Researcher: The target is an archaeal AsnC family transcriptional regulator, possibly just one domain of it, and the binder is a nanobody.

Target sequence: MDDIDKKIVFLLIKNARLSLQDIADKIGVSKATVGNRLKNLEKNAIIDYKARVDFNLFSMDDVIVGLDIMPEKYIDAIEKISRLEFVIELYLTSGDHVAIARIISDKNEVQDKIAMIGRIDGVRKIYPAFVQKIVK

Starting design: EVQLQESGGGLVQAGGSLRLSCAASGRTSSIRFMGWFRQAPGKEREFVAEINLSTGTPYYADSVKGRFTISRDNAKNTVYLQMNSLKPEDTAVYYCAALVLGYAYEYYWGQGTQVTVSS

The two are predicted to dock like this:
Amino acid sequence: MDDIDKKIVFLLIKNARLSLQDIADKIGVSKATVGNRLKNLEKNAIIDYKARVDFNLFSMDDVIVGLDIMPEKYIDAIEKISRLEFVIELYLTSGDHVAIARIISDKNEVQDKIAMIGRIDGVRKIYPAFVQKIVK
Amino acid sequence: EVQLQESGGGLVQAGGSLRLSCAASGRTSSIRFMGWFRQAPGKEREFVAEINLSTGTPYYADSVKGRFTISRDNAKNTVYLQMNSLKPEDTAVYYCAALVLGYAYEYYWGQGTQVTVSS
């Protein structure tokens, strides 16, 4: 991964709908170079492309959830959490939480979804942060 | 904080029934879910059944669905687990659990009650 690869990635994290030509123009390389680099980046570094959505417009809750999990149960618990369809992002982290999840739910079901995470053996505490507004 | 007291465990023959009770005391106003987990010797604690105290919606593990029924009496801060068609594999210590909503969502646990199903 070099400076060209970094420039491509940082353009895409701001606007993933840029054309190859748009990217080429912005970083000063050929369209063919961008195409080749992007193809390799999509195999090795770019996890996926996702829409960022204001779920309040759909009467849904968008919740960022910190997790406290028993160390001896951690691997098994993470695997089980990852299988929940309403968990759209899951990160293994350091700091105050050993994992952070992002969940999307209809408002009338959000507490039941959080409780589903709580039923997983090894999950000790759940720290929900309800997204009120996406500012950036 | 929240204290949970189980009762109703015991020895029963396969195919029989038991009814467990769990009464909550202390700061019960923040309890939103109550239910039951179980742990057999040498096994992980597993979810059995839980009820949303606000909506009355019950949730069951697949292994007990159709045989066990959870219910609530909010006036008494008590939940009940009716266990029918009991099998030897239902043998475990059954723990009452209450999910308390606050800054963190956290389970509080009872002491456990032994259920033994003989063949």

How does the nanobody sit?

Modeller: All structures and binding outcomes here are computed predictions, not measurements. Numbering runs sequentially along each chain, with no antibody scheme. The nanobody covers a target helix carrying Q111, D112, I114, A115, G118 and R119, and a strand that includes K125 to P128. Its CDR1 and CDR2 meet the helix, framework residues F37 and F47 rest against target R119, and CDR3 spans helix and strand.

Researcher: Does mutating the binder with F33K+A104E+Y105S+Y107Q weaken binding?

Modeller: Yes, predicted binding is far weaker. Binder F33, in CDR1, lies against target Q111, D112 and A115. In CDR3, A104 touches target K125 and Y127, Y107 covers G118, and Y105 packs against Q111, I114 and P128, hydrogen-bonds to Q111 and pairs its backbone with I126. The variant has no reliable placement, so its new contacts are unknown. Trading aromatic rings for polar groups probably strips away packing. The start remains the working design.

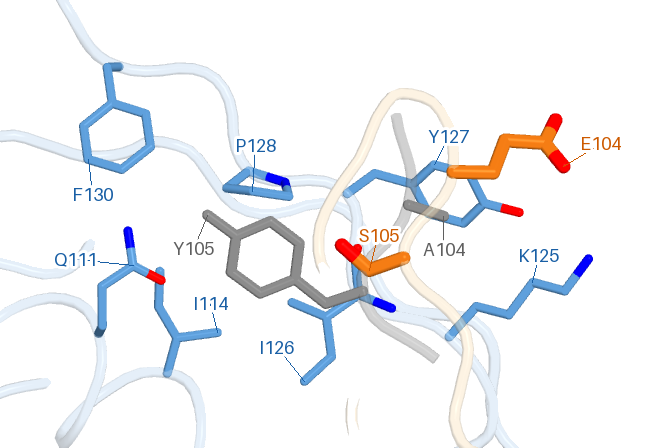
Binder Y105S and A104E, laid onto the earlier pose near target Q111, I114 and K125 to P128, with old side chains gray, new ones orange and target residues blue. Here and below, any dashes link polar atoms that lie close in one sampled model; the description keeps to bonds found in a majority of the models.

Researcher: True or false: with E50Y+L101N+Y103D+A104W, the binder no longer binds as well as the working design.

Modeller: True, it is predicted to bind far less well. Binder E50, in CDR2, forms a salt bridge with target R119, which a neutral tyrosine cannot keep. In CDR3, L101 only grazes target Q111, Y103 leans on Y127, and A104 gains considerable bulk beside the strand. No dependable pose emerges, and the mutations' effects cannot be separated.

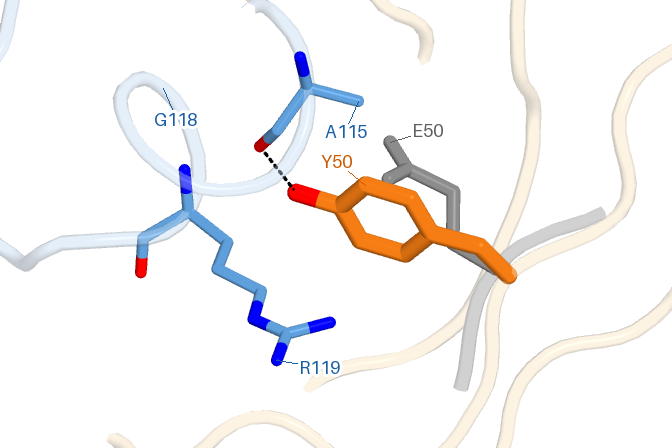
Binder E50Y with target A115, G118 and R119.

Researcher: Should I prioritize F33S+Y59H+L99R+L101Y when choosing which binders to make?

Modeller: No, deprioritize it; predicted binding falls steeply. Binder Y59, in CDR2, hydrogen-bonds to target D112 and packs against D112 and R119, while L99, in CDR3, rests on A115. Along with F33, much of the helix's cover changes, and arginine brings charge to a nonpolar contact. That may be why the model cannot settle on a pose.

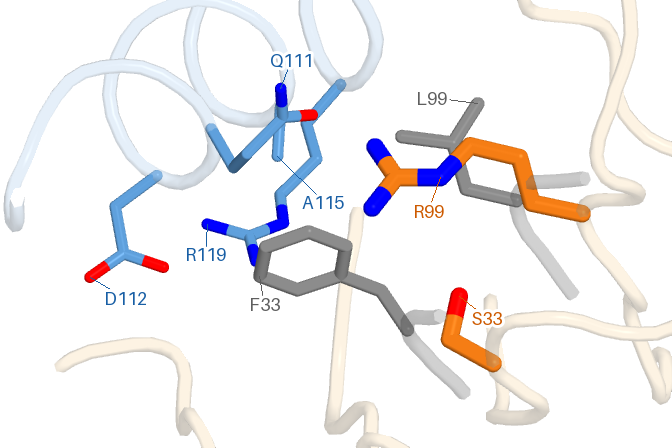
Binder F33S and L99R with target Q111, D112, A115 and R119.

Researcher: Is complex formation favoured or disfavoured by F33R+Y59M+Y105F+Y107I?

Modeller: Strongly disfavoured in the prediction, with no trustworthy pose. Binder Y105F keeps its ring, but neither it nor Y59M retains a hydroxyl for hydrogen bonding to target Q111 or D112. The flat faces of binder F33 and Y107 also leave the helix. Any of these losses could matter.

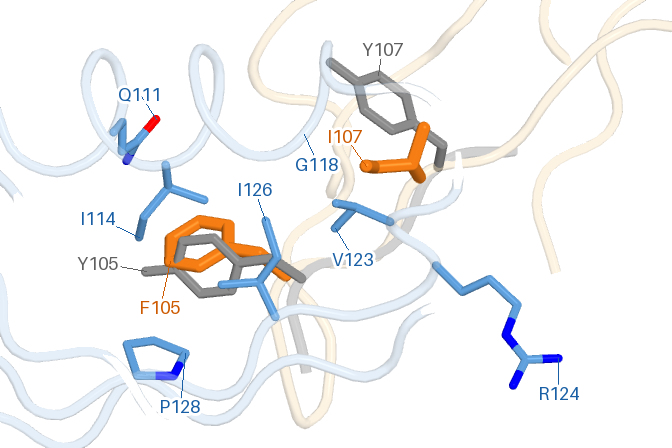
Binder Y105F and Y107I with target Q111, I114, G118, I126 and P128.

Researcher: Tighter or looser binding after E50P+A104M+E106L+Y107N?

Modeller: Much looser, by the model, which cannot place the variant with confidence. The binder loses the acid pairing with target R119, as well as E106, a CDR3 acid lying against target K125. Both suit those positive neighbours. Proline may also distort the binder's backbone, and asparagine offers target G118 less cover than tyrosine.

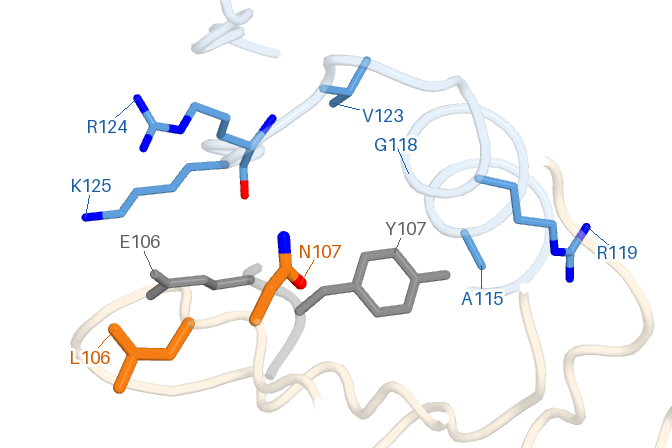
Binder Y107N and E106L, laid onto the earlier pose near target G118, R119 and K125.

Researcher: Does F33H+E50D+A104E+Y105F weaken binding?

Modeller: Yes, sharply in the prediction, although most of these mutations look conservative. Aspartate keeps the binder's charge at position 50 but may be too short to reach target R119. Histidine is more polar than F33 against target A115, and Y105 again loses its hydroxyl. Without a reliable pose, these remain guesses.

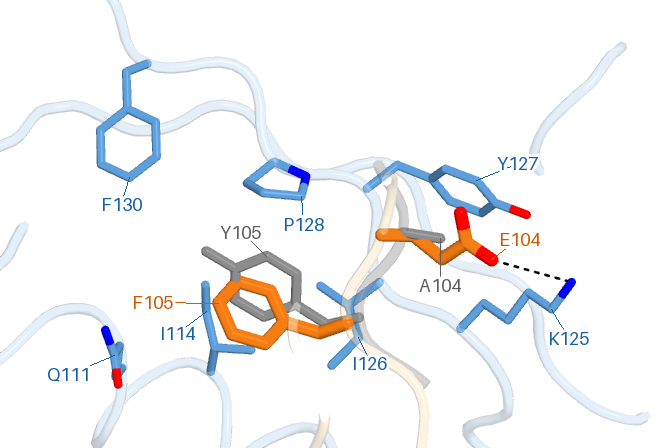
Binder Y105F and A104E with target Q111, I114 and K125 to P128.

Researcher: True or false: F33S+Y59D+A104S+Y105H leaves the binder binding less well than the working design.

Modeller: True, far less well as modelled, and its position is uncertain. Y59D puts an acid where the binder met target D112, inviting repulsion. Serine at 33 and histidine at 105 would also offer less nonpolar surface to target A115 and I114. The start is still the working design.

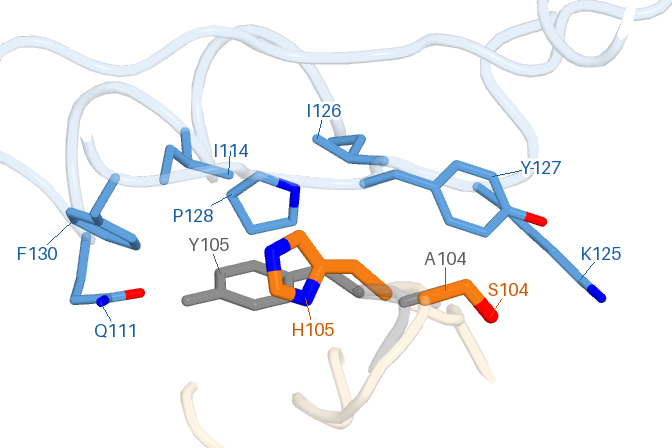
Binder Y105H and A104S, laid onto the earlier pose near target Q111, I114 and K125 to P128.

Researcher: Should I prioritize L99F?

Modeller: Yes, predicted binding rises. Leucine at this CDR3 position packs against target A115, whereas phenylalanine keeps that contact and also reaches I114. The larger ring probably covers this hydrophobic part of the helix more fully. As a lone mutation it earns the credit, and it joins the working design.

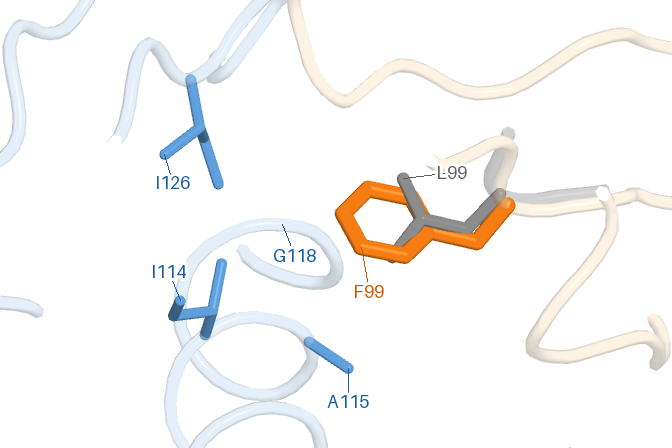
Binder L99F with target I114, A115, G118 and I126.

Researcher: Is complex formation favoured or disfavoured by Y103G?

Modeller: Neither; it looks essentially unaffected in the prediction. Binder Y103 rests against target Y127, which glycine hardly touches. Apparently that ring contact contributes little, or added loop flexibility offsets its loss. The working design keeps its tyrosine.

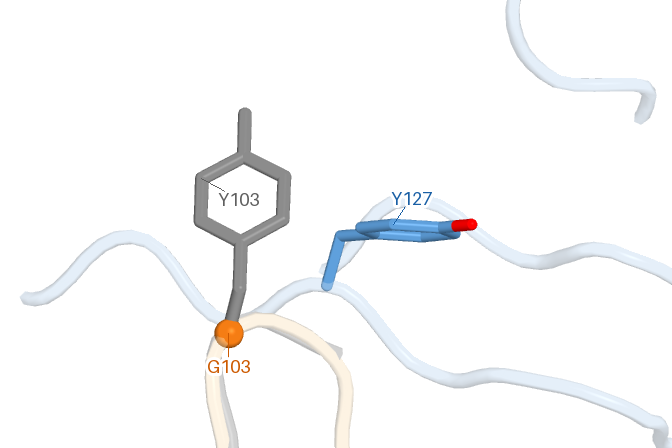
Binder Y103G with target Y127.

Researcher: Tighter or looser after F33G+Y59M+E106K+Y107H?

Modeller: Predicted to be far looser, with no convincing pose. Glycine removes the binder's side chain over target Q111, D112 and A115, and methionine cannot keep Y59's hydrogen bond to D112. Binder Y107, now lying against target G118 and R119, shrinks, and E106K sets a positive charge beside target K125. Lost packing and repulsion could both contribute.

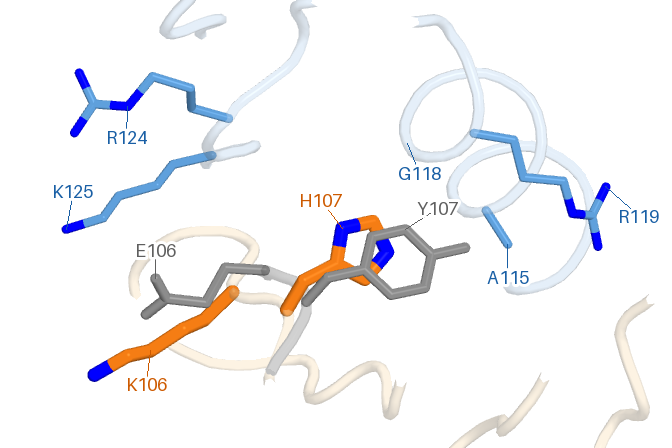
Binder Y107H and E106K, laid onto the earlier pose near target G118, R119 and K125.

Researcher: Does Y59L+F99H+A104P+Y105H weaken binding?

Modeller: Yes, the model expects a large drop and finds no clear placement. Binder F99 and Y105 both contact target I114, and polar histidines probably suit it poorly. Leucine forfeits the hydrogen bond to target D112, while proline could disturb the neighbouring backbone pairing of binder Y105 with target I126.

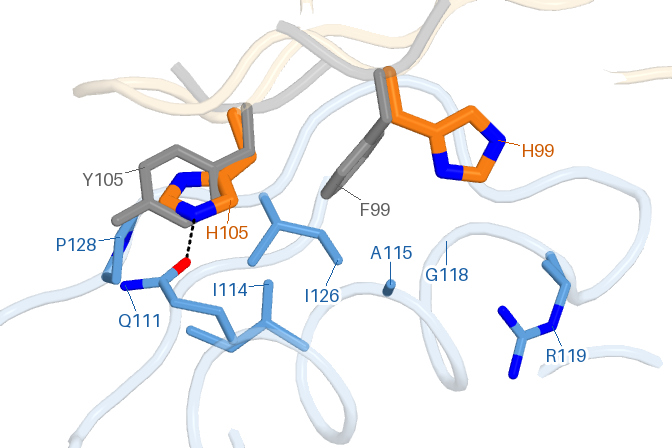
Binder Y105H and F99H with target I114, A115, I126 and P128.

Researcher: True or false: with F99L+Y103F+E106A+Y107Q, binding falls below that of the working design.

Modeller: True, far below in the prediction, and no pose is dependable. Reverting binder F99 presumably gives up its reach to target I114, but the start sat on the target with leucine there, and position 103 tolerates even glycine. Suspicion therefore falls on losing binder E106 against target K125 and Y107 against G118 and R119, though neither is isolated.

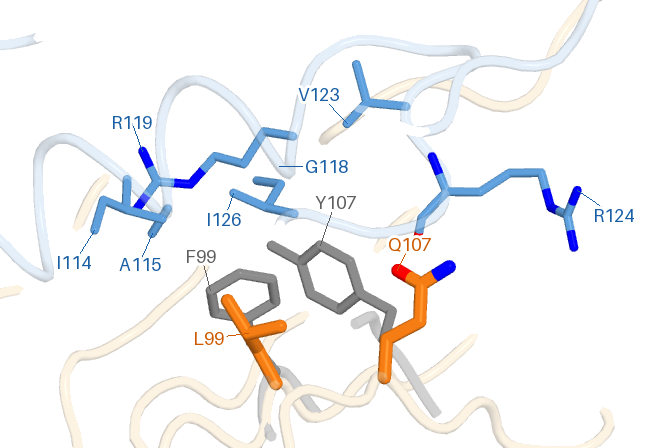
Binder F99L and Y107Q, laid onto the earlier pose near target I114, A115, G118 and R119.

Researcher: Should I prioritize T57R+G102D+Y103G+A104Y?

Modeller: Yes, computed binding improves, and this becomes the working design. Binder T57, in CDR2, has no steady target contact, whereas arginine forms a salt bridge with target D112. In CDR3, Y104 meets target K125 and Y127 as alanine did, but with a broad ring. G103 just brushes target P128, and position 102 makes no lasting contact before or after. Binder F99 also gains target G118, while Y105 gains packing on I126 and loses its hydrogen bond and packing with Q111. The salt bridge and new ring are plausible causes, but neither is tested alone.

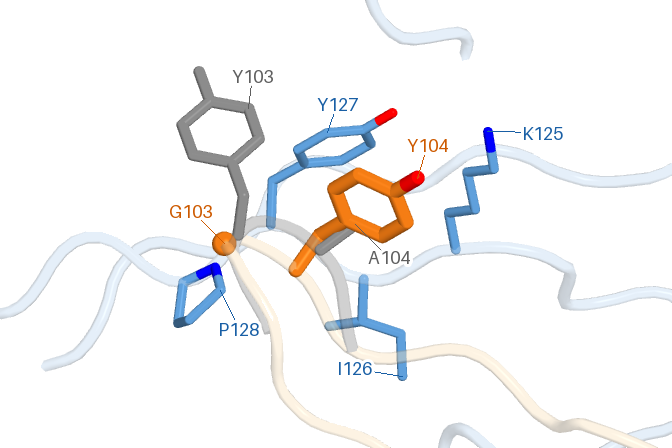
Binder A104Y and Y103G with target K125, I126, Y127 and P128.

Researcher: Is complex formation favoured or disfavoured by F33Y+R57K+Y59F+Y104L?

Modeller: Disfavoured, as modelled, so the working design stands. Binder Y33 adds hydrogen bonds to target D112 and the backbone of Q111 and D112, K57 keeps the salt bridge, and L104 still meets K125 and Y127. However, F59 packs without hydrogen-bonding to D112, binder R32 loses its packing on target Q111, and Y105 loses its packing on I126. The contacts don't single out a cause, but extra hydrogen bonds evidently don't guarantee a better prediction.

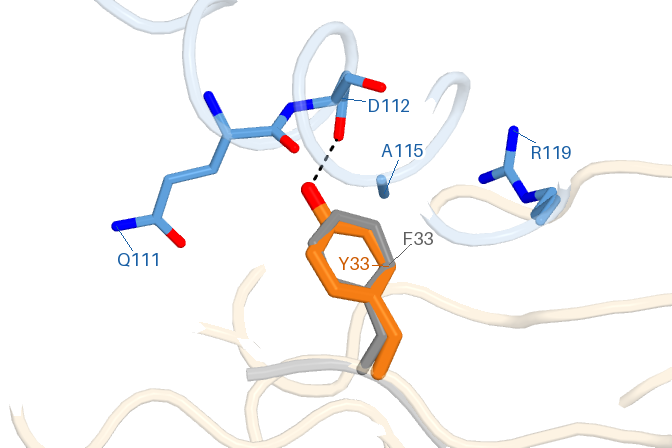
Binder F33Y with target Q111, D112, A115 and R119.

Researcher: Tighter or looser after F33I?

Modeller: Neither, really; predicted binding is about the same. Isoleucine keeps the contact with target Q111 but drops D112 and A115. Binder Y105 regains its hydrogen bond and packing with Q111, and Y107 picks up R119, while Y59 stops packing on R119 and E106 on K125. These shifts may cancel, and a ring at 33 seems dispensable here. The working design keeps F33.

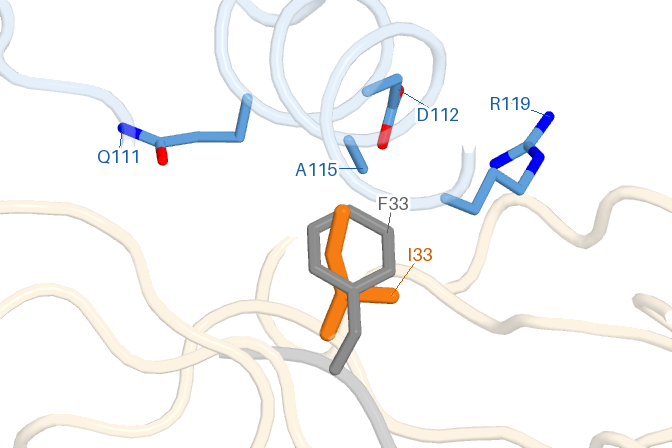
Binder F33I with target Q111, D112, A115 and R119.

Researcher: Which design is best overall?

Modeller: The one carrying T57R+L99F+G102D+Y103G+A104Y. It is predicted to bind far better than the start, with a confidently modelled interface.

Final design: EVQLQESGGGLVQAGGSLRLSCAASGRTSSIRFMGWFRQAPGKEREFVAEINLSTGRPYYADSVKGRFTISRDNAKNTVYLQMNSLKPEDTAVYYCAAFVLDGYYEYYWGQGTQVTVSS

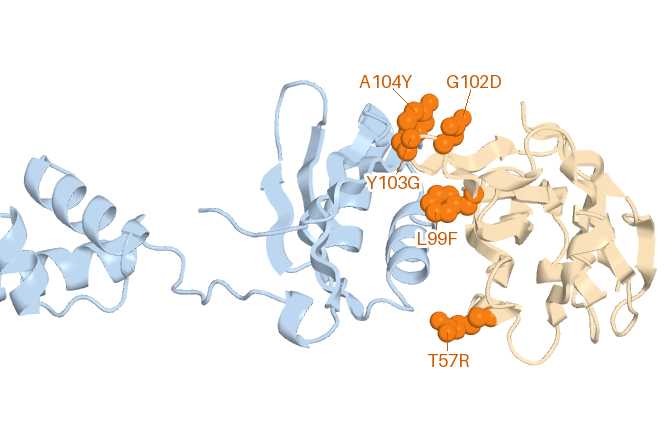
The whole final complex, with the target pale blue, the binder pale orange and side chains that differ from the start as orange spheres.

Researcher: What does this target want from a binder?

Modeller: The predictions favour nonpolar cover on the helix, flanked by complementary charges. Binder F99 covers target I114, A115 and G118, with Y107 also on G118 and a hydrophobic residue at 33, phenylalanine or isoleucine, against Q111. Target D112 is met by binder R57 and hydrogen bonds from N52 and Y59. Target R119 pairs with binder E50, amid F37, F47 and Y59.

Along the strand, the favoured design has binder Y105 pairing its backbone with target I126 and packing against I114 and P128, with Y104 on K125 and Y127, and E106 beside K125. Position 103 needs no side chain.

The predictions argue against replacing several of these contacts at once, particularly with small or polar residues, and against like charges facing target D112 or K125. Those warnings come from combined mutations; only phenylalanine at 99 has a predicted benefit shown on its own.